Target, a secretion system C-terminal sorting domain-containing protein from Flavobacteriales (possibly one domain of it): MKTKLLLILFFVSAFSFAQLSTDQKDEFTISPNPAKNKLNIKLSNEKDDLKIEVYDVLGKRVHKGVITKLESSINVSNWKSGVYLVRISNDKSTQTKRFIKQ

Starting nanobody (VHH): QVQLVETGGGLVQPGGSLRLSCTASGYTISSYATNWVRQAPGKGLEWLSGITAGGGYTYYVDSVKGRFTISRDNAKNTLYLQMNSLQPDDTAVYFCARDADAIIPSPAAYWGQGTQVTVSS

The two are predicted to dock like this:
Amino acid sequence: MKTKLLLILFFVSAFSFAQLSTDQKDEFTISPNPAKNKLNIKLSNEKDDLKIEVYDVLGKRVHKGVITKLESSINVSNWKSGVYLVRISNDKSTQTKRFIKQ
Amino acid sequence: QVQLVETGGGLVQPGGSLRLSCTASGYTISSYATNWVRQAPGKGLEWLSGITAGGGYTYYVDSVKGRFTISRDNAKNTLYLQMNSLQPDDTAVYFCARDADAIIPSPAAYWGQGTQVTVSS
């Protein structure tokens, strides 16, 4: 009487390990957005001075500065309306957000 | 191969209308933000309008707001610019231009060869 050995194969799905986190906290926020006259920036925390650079869609830099406070405001009254790319960075990280000037 | 081709330019009288098309190949047009940009004779590039990848937001420079309308047909992989109330100052080569990255906000990096629009009486 032959006994058959039943081999059970378990497959571990790689999809459970490839999930990207969506809980990453932003380094800064822009509010209001869109805006007419002011680019207002609020940092998540005040750790180090941060570089700010703002580019138009065509890659032209329209502003360069340093943010040293939790809340900063840039006068944009004379900017053309449109979409701008706000880049905030230090030696370790860079984050970019869209700002809509009305 | 990423390619953008603009069509629909031409000669039109002041007050007239044109619809420009920008057909994308080598990628899905709804995966990236896409823009309309123009260059008038002797002038630099001027951004006019943009649409987000999801299509939820459209943007316009003030000088064309109310006269120009950006739209997209994802089934045809085509971006449109409806231009109404055209004036001589709208004379330019019109380009569509795709952002460099799908996720990170980035400058326009992929351009068509453009289509000429001439507004003259």

The site spans target strand residues G82, V83, L85, T96, K97, R98 and I100, and loop residues V57, L58, G59, K80, S81 and Q102, mixing hydrophobic patches with positive charges. Numbering is sequential along each chain rather than by an antibody scheme, and CDR1 to CDR3 are the binder's variable loops.

All structures and binding outcomes here are computed predictions, and none has been measured. Each step applies one or more swaps to the running best, initially the starting design, which has no reliable placement on the target.

## Step 1: I104->V

Q: What does trimming a carbon from CDR3 with I104->V do?

A: The design ranks about the same, so the start remains the running best. V104 only grazes target T96, and the start's uncertain placement leaves no old contacts to compare.

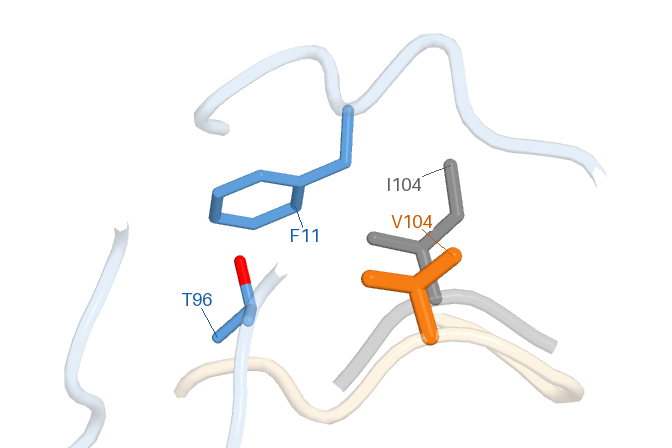
I104->V near target F11 and T96, with the old binder laid onto the new pose, the old side chain gray, the new one orange and target residues blue. Here and below, any dashes link polar atoms that lie close in one sampled model; the text goes by what most predictions agree on, which may be fewer bonds.

## Step 2: A100->E

Q: How does an extra negative charge in CDR3, A100->E, fare?

A: It ranks lower and is dropped. Neither version has a dependable pose, so contacts cannot explain the loss.

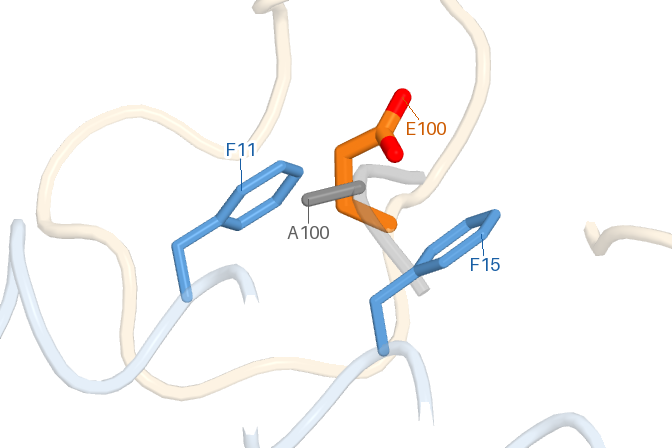
A100->E with target F11 and F15, the old binder laid onto the new pose.

## Step 3: P105->N/P107->Y

Q: What if both CDR3 prolines change, through P105->N/P107->Y?

A: The pair underperforms in silico, and the prolines stay. There are no trustworthy contacts before or after. Proline restricts the backbone, so a floppier loop is one possible cause.

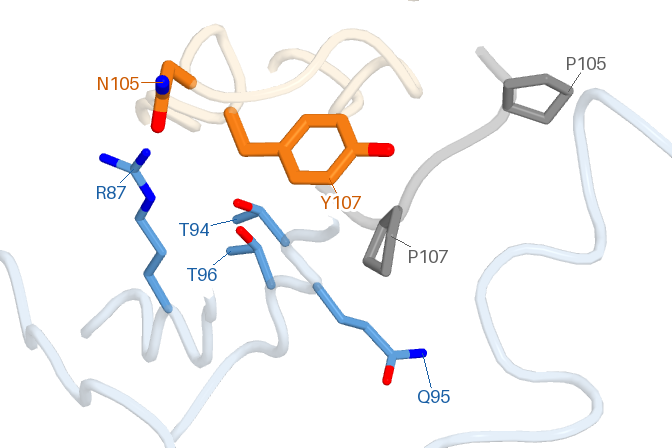
P105->N/P107->Y in the new pose, with target R87, T94, Q95 and T96.

## Step 4: D99->E/I104->V

Q: What happens when valine comes with a longer acid in CDR3, as D99->E/I104->V?

A: This design ranks higher and becomes the running best. It has a credible pose, in which E99 forms a salt bridge with target R98 and V104 brushes target T96. Since valine alone changes little, the gain probably involves glutamate, whose extra reach may help the opposite charges meet. D99->E is not tested by itself, though.

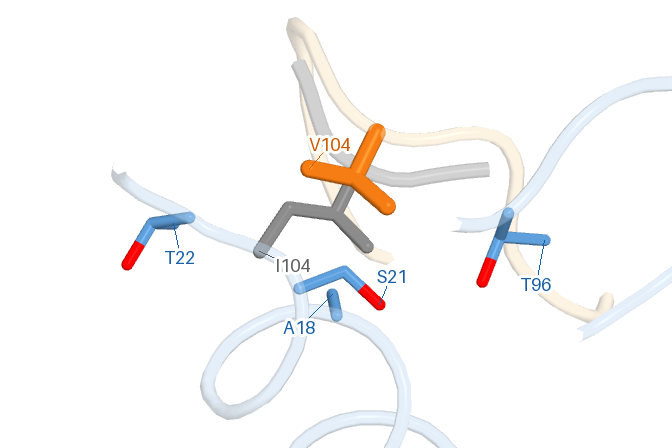
I104->V in the new pose, with target A18, S21, T22 and T96.

## Step 5: A100->V/P107->H

Q: How does CDR3 respond to the larger side chains of A100->V/P107->H?

A: Binding is predicted to be much weaker. In the running best, A100 has no stable partner, while P107 rests against target G59 and L85. The variant cannot be placed reliably. Losing the proline's fit is a plausible cause, but the valine may contribute.

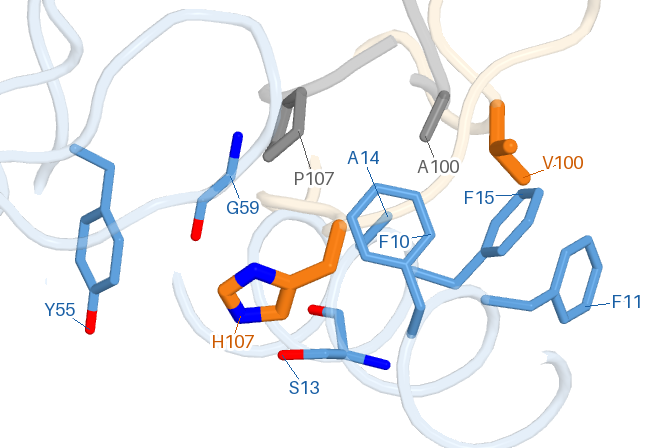
A100->V/P107->H laid onto the earlier pose, with target residues including F11, F15, Y55 and G59.

## Step 6: P107->V

Q: What about a single swap at that CDR3 position, P107->V?

A: It ranks far lower. The pose that holds P107 against target G59 and L85 gives way to an uncertain one. Valine is hydrophobic and similar in size, which suggests that proline's ring shape or backbone restraint is what matters.

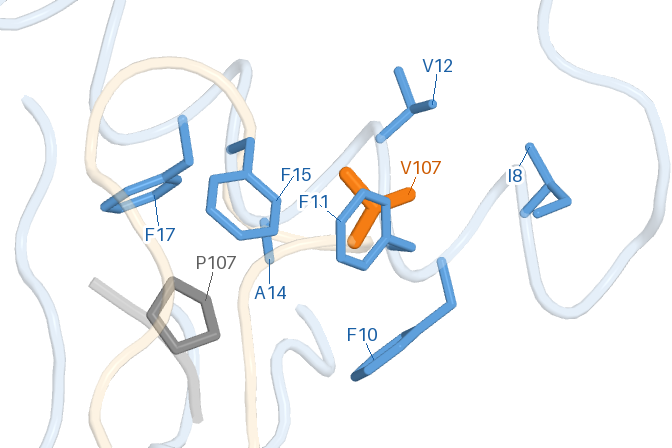
P107->V laid onto the earlier pose, with target residues including F10, F11, F15 and F17.

## Step 7: D101->E

Q: What comes of lengthening another CDR3 acid with D101->E?

A: The variant is predicted to bind far more tightly and is the new running best. Neither D101 nor E101 holds a steady target contact, but the pose shifts. Binder L45 and Y60 gain backbone hydrogen bonds to target K80 and Q102 respectively, and binder W47 trades target V57 for I100. Binder Y59 leaves target V83, and binder D62 loses its hydrogen bond to target S81.

The benefit seems to come indirectly, through a reseated framework. How the swap causes that move is unclear.

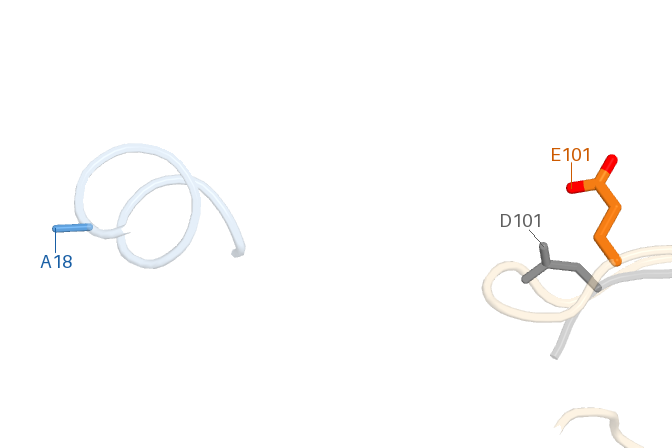
D101->E with target A18.

## Step 8: Y59->R/P105->I

Q: Where does Y59->R/P105->I land, with a positive charge in CDR2 and a branched side chain in CDR3?

A: It ranks far lower than the running best. Beforehand, Y59 lies against target I100, and P105 against target T96 and R98. Afterward, no dependable pose remains. Arginine could be repelled by this basic site, or CDR3 could lose its shape, and the pair cannot separate these possibilities.

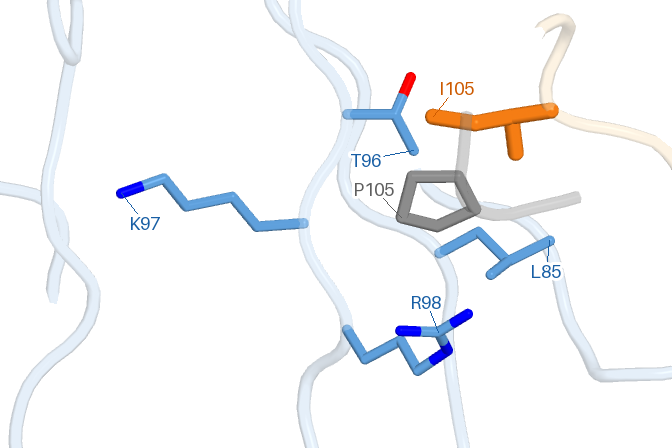
P105->I laid onto the earlier pose, with target L85, T96, K97 and R98.

## Step 9: I103->S/A108->L

Q: What if hydrophobic bulk moves along CDR3, through I103->S/A108->L?

A: The pair outperforms the running best in silico and takes its place. Position 103 has no lasting target contact in either form. L108 keeps alanine's backbone-to-backbone hydrogen bond with target V57 and adds packing against it, a natural match of aliphatic side chains. The pose shifts, and binder V61 leaves target S81. Leucine looks like the useful swap, although this step does not isolate it.

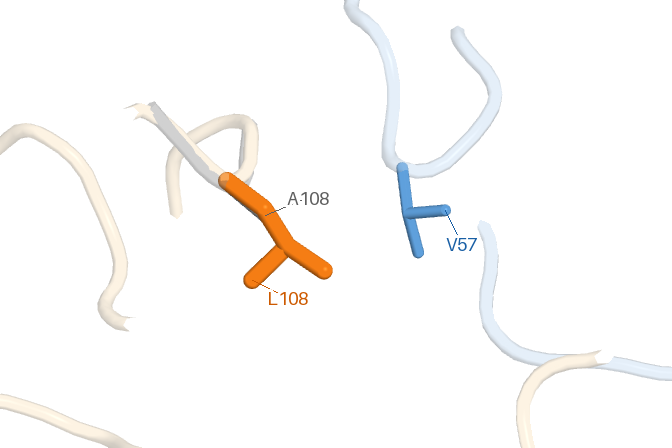
A108->L with target V57.

## Step 10: P105->M

Q: How does a flexible hydrophobic residue do in CDR3, with P105->M?

A: The swap is predicted to be severely damaging. P105 nestles against target T96 and R98, whereas the methionine variant has no reliable placement. A compact, rigid ring probably suits this strand surface better than a long, mobile chain.

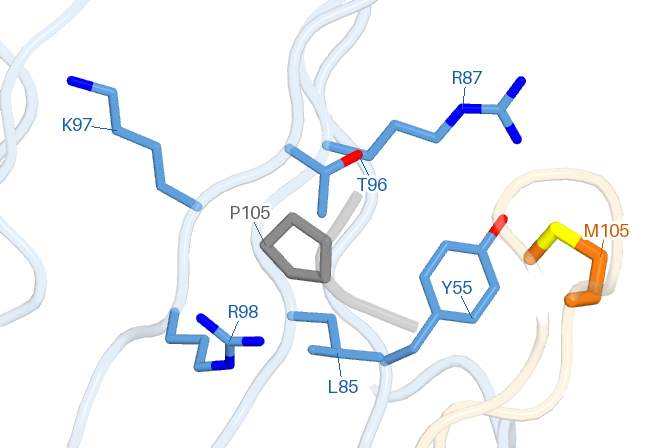
P105->M laid onto the earlier pose, with target residues including L85, T96 and R98.

## Step 11: Y59->P/S106->T

Q: What follows from Y59->P/S106->T, which puts proline in CDR2 and adds a methyl group in CDR3?

A: Predicted binding is much weaker. Y59 packs against target R98 and I100, while P59 meets V83 and I100. S106 skims target L85, while T106 lies on target F17.

In the shifted pose, binder V37, W47 and D62 gain contacts with target L58, V57 and S81 respectively, but the framework contacts gained in step 7 disappear. That reversal may explain the drop, and either swap could drive it.

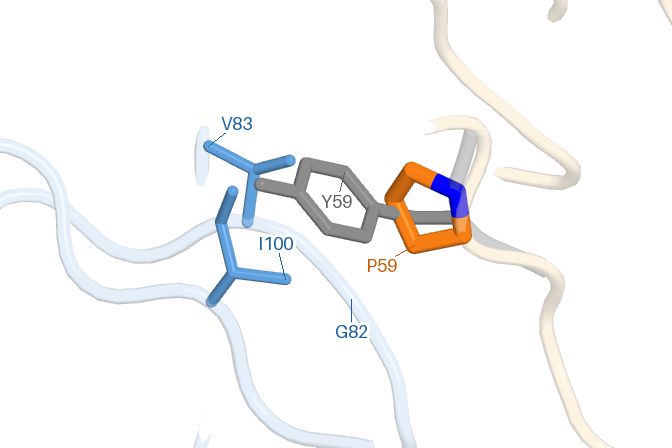
Y59->P in the new pose, with target G82, V83 and I100.

## Step 12: L108->A

Q: What happens when L108->A restores the CDR3 alanine while S103 stays?

A: The design ranks far lower, so leucine is retained. A108 keeps the backbone hydrogen bond to target V57 but loses the packing. Backbone hydrogen bonds also vanish from binder L45 to target K80, and from binder Y60 and D62 to target Q102. This isolates the leucine side chain, whose grip may steady the wider interface.

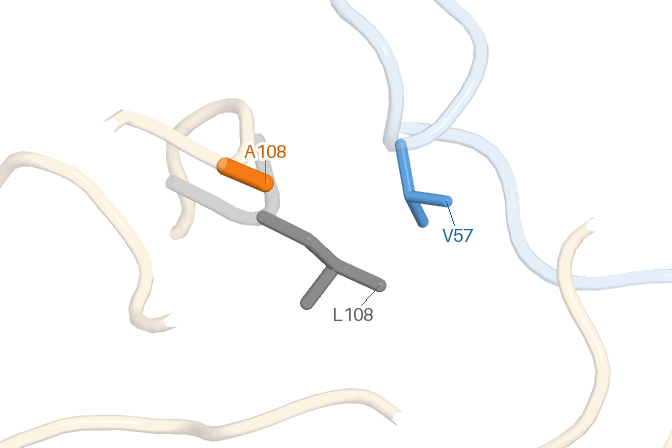
L108->A with target V57.

## Step 13: Y59->E

Q: How does an acid compare with the CDR2 aromatic ring, in Y59->E?

A: It is predicted to be tolerated, ranking about level, and the running best keeps tyrosine. E59 still packs against target I100 but exchanges target R98 for P34. The pose shifts, and binder D62 loses a hydrogen bond to target Q102. An aromatic ring therefore appears dispensable here.

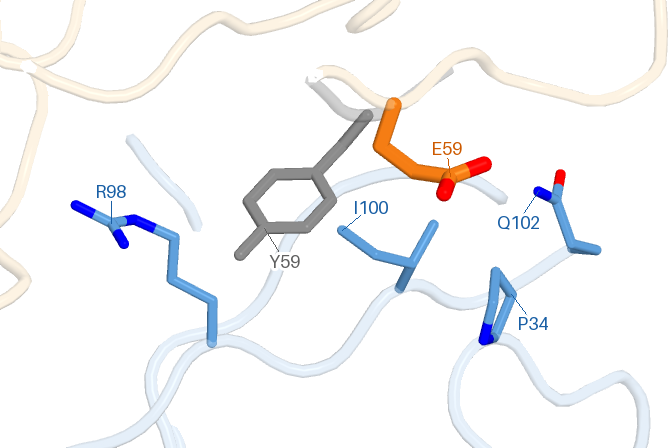
Y59->E with target P34, R98, I100 and Q102.

## Step 14: T52->A

Q: What is the effect of shrinking a CDR2 side chain with T52->A?

A: The ranking hardly moves, and the swap is not kept. T52 only grazes target R98, and alanine has no steady contact. Binder D62 again loses a hydrogen bond to target Q102, which suggests that neither interaction carries much weight.

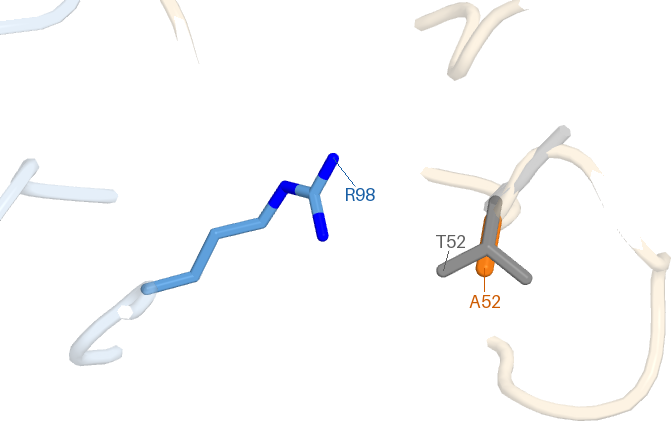
T52->A with target R98.

## Step 15: E99->D/V104->A

Q: What does shortening two CDR3 side chains with E99->D/V104->A do?

A: Predicted binding is about unchanged, and the running best stands. D99 preserves the salt bridge to target R98, so glutamate's length seems unnecessary in this setting. Where V104 brushes target T96, A104 packs against target F17 and A18. In the shifted pose, binder E101 also hydrogen bonds to the backbones of those residues and leans on F17. These added contacts bring no clear net benefit.

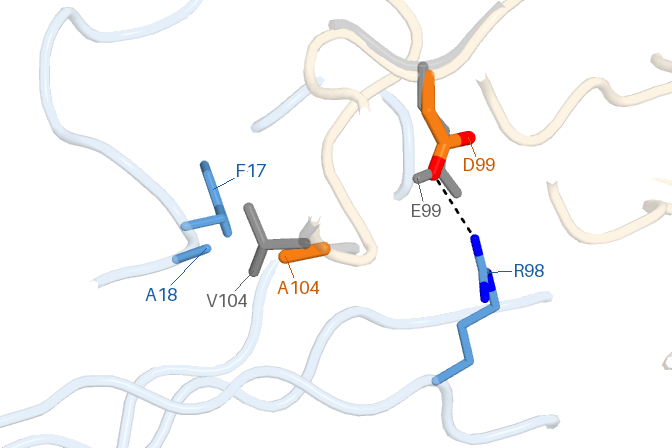
E99->D/V104->A in the new pose, with target F17, A18 and R98.

## Step 16: E99->Y/P107->L

Q: How do the bulky, uncharged residues of E99->Y/P107->L fare in CDR3?

A: They underperform heavily in silico. The swaps remove both the acid that pairs with target R98 and the proline that sits on target G59 and L85, and the pose becomes uncertain. Step 6 suggests that losing the proline could be enough, so the cost of losing the acid is unknown.

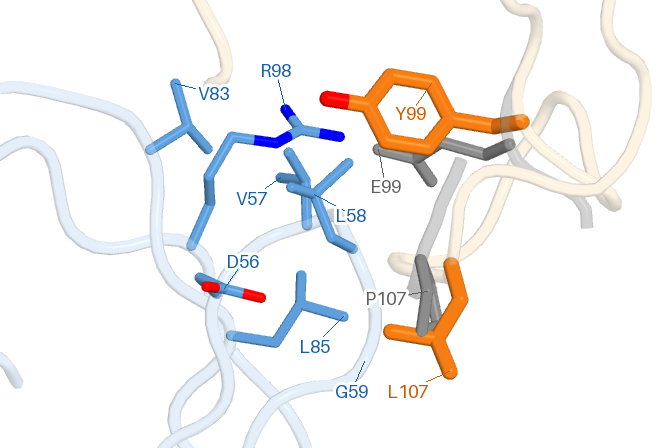
E99->Y/P107->L with target residues including V57, G59, L85 and R98.

## Step 17: A33->Q/Y59->W

Q: What if CDR1 and CDR2 each gain bulk, through A33->Q/Y59->W?

A: The variant ranks far lower. In the running best, A33 just reaches target R98, and Y59 lies across target R98 and I100. With both enlarged, no convincing pose emerges. Crowding around that arginine is possible, but neither swap can be blamed alone.

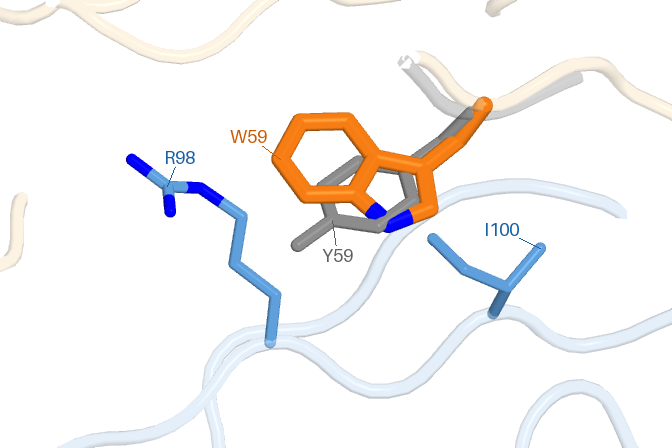
Y59->W laid onto the earlier pose, with target R98 and I100.

## Step 18: Y59->L

Q: How does an aliphatic side chain do at the same CDR2 position, with Y59->L?

A: It is predicted to bind much more weakly. The binder adopts a different pose, with L59 against target G82 and I100 instead of R98 and I100. Glutamate also gives up that arginine packing yet is tolerated, so the lost contact does not explain the drop. Perhaps the polar tip shared by tyrosine and glutamate matters.

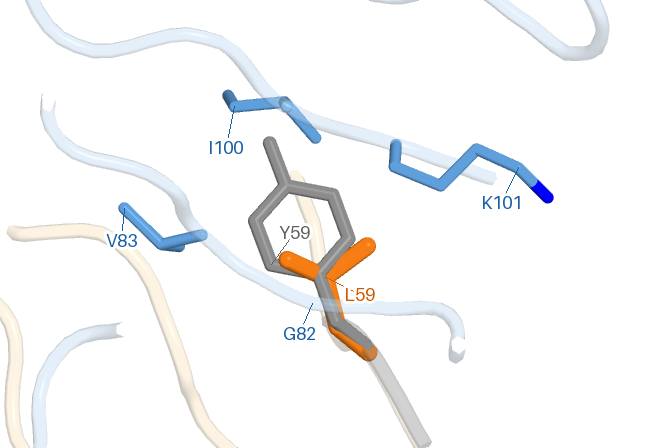
Y59->L in the new pose, with target G82, V83, I100 and K101.

## Step 19: S103->D/V104->G

Q: What comes of adding an acid and removing a side chain in CDR3, with S103->D/V104->G?

A: The pair ranks lower and is set aside. D103 lightly touches target F17 and A18, where serine has no steady partner, and G104 loses valine's slight contact with target T96. These small changes explain little, though extra charge or a looser backbone could unsettle the loop.

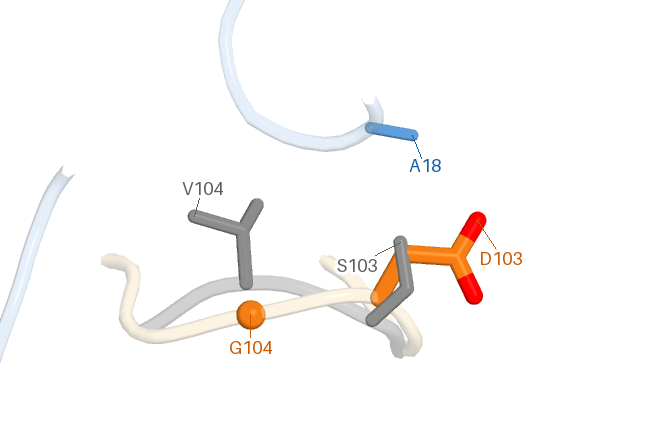
S103->D/V104->G in the new pose, with target A18.

## The overall best

The top-ranked design in the series comes from step 9. It carries D99->E/D101->E/I103->S/I104->V/A108->L and ranks far higher than the start.

Final sequence: QVQLVETGGGLVQPGGSLRLSCTASGYTISSYATNWVRQAPGKGLEWLSGITAGGGYTYYVDSVKGRFTISRDNAKNTLYLQMNSLQPDDTAVYFCAREAEASVPSPLAYWGQGTQVTVSS

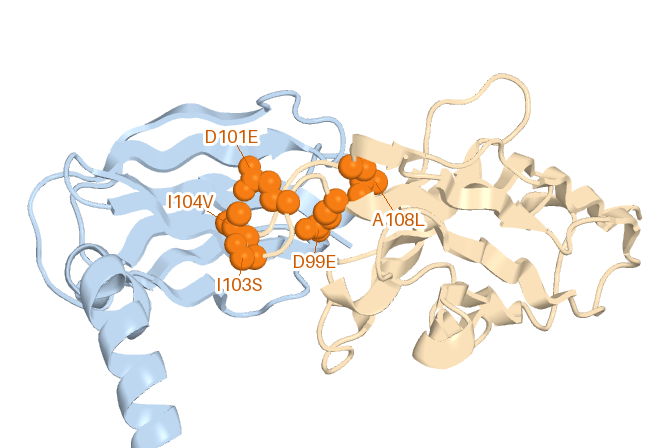
The whole final complex, with the target pale blue, the binder pale orange and side chains that differ from the start as orange spheres.

## What this target wants

The predictions favor an interface shared between CDR3 and the framework. In CDR3, they favor an acid at 99 facing target R98, proline at 105 against target T96 and R98, and proline at 107 against target G59 and L85. Leucine at 108 adds hydrophobic packing to a backbone hydrogen bond with target V57. Glutamate is strongly preferred to aspartate at 101, apparently through an indirect effect on the pose.

In the confidently modelled final complex, large hydrophobic framework residues cover the target's nonpolar patches: binder L45 and W111 meet target L58, and binder W47 meets target G82, V83 and I100. Hydrogen bonds link binder L45 to target K80, and binder Y60 and D62 to target Q102. None of these positions is swapped, so their value is inferred from the structure. In CDR2, Y59 covers target R98 and I100, and glutamate does about as well at that position.

The predictions argue most clearly against replacing either CDR3 proline, shrinking L108 to alanine or putting leucine at 59. Arginine, proline and tryptophan at 59 also deserve caution, although each appears only alongside another swap.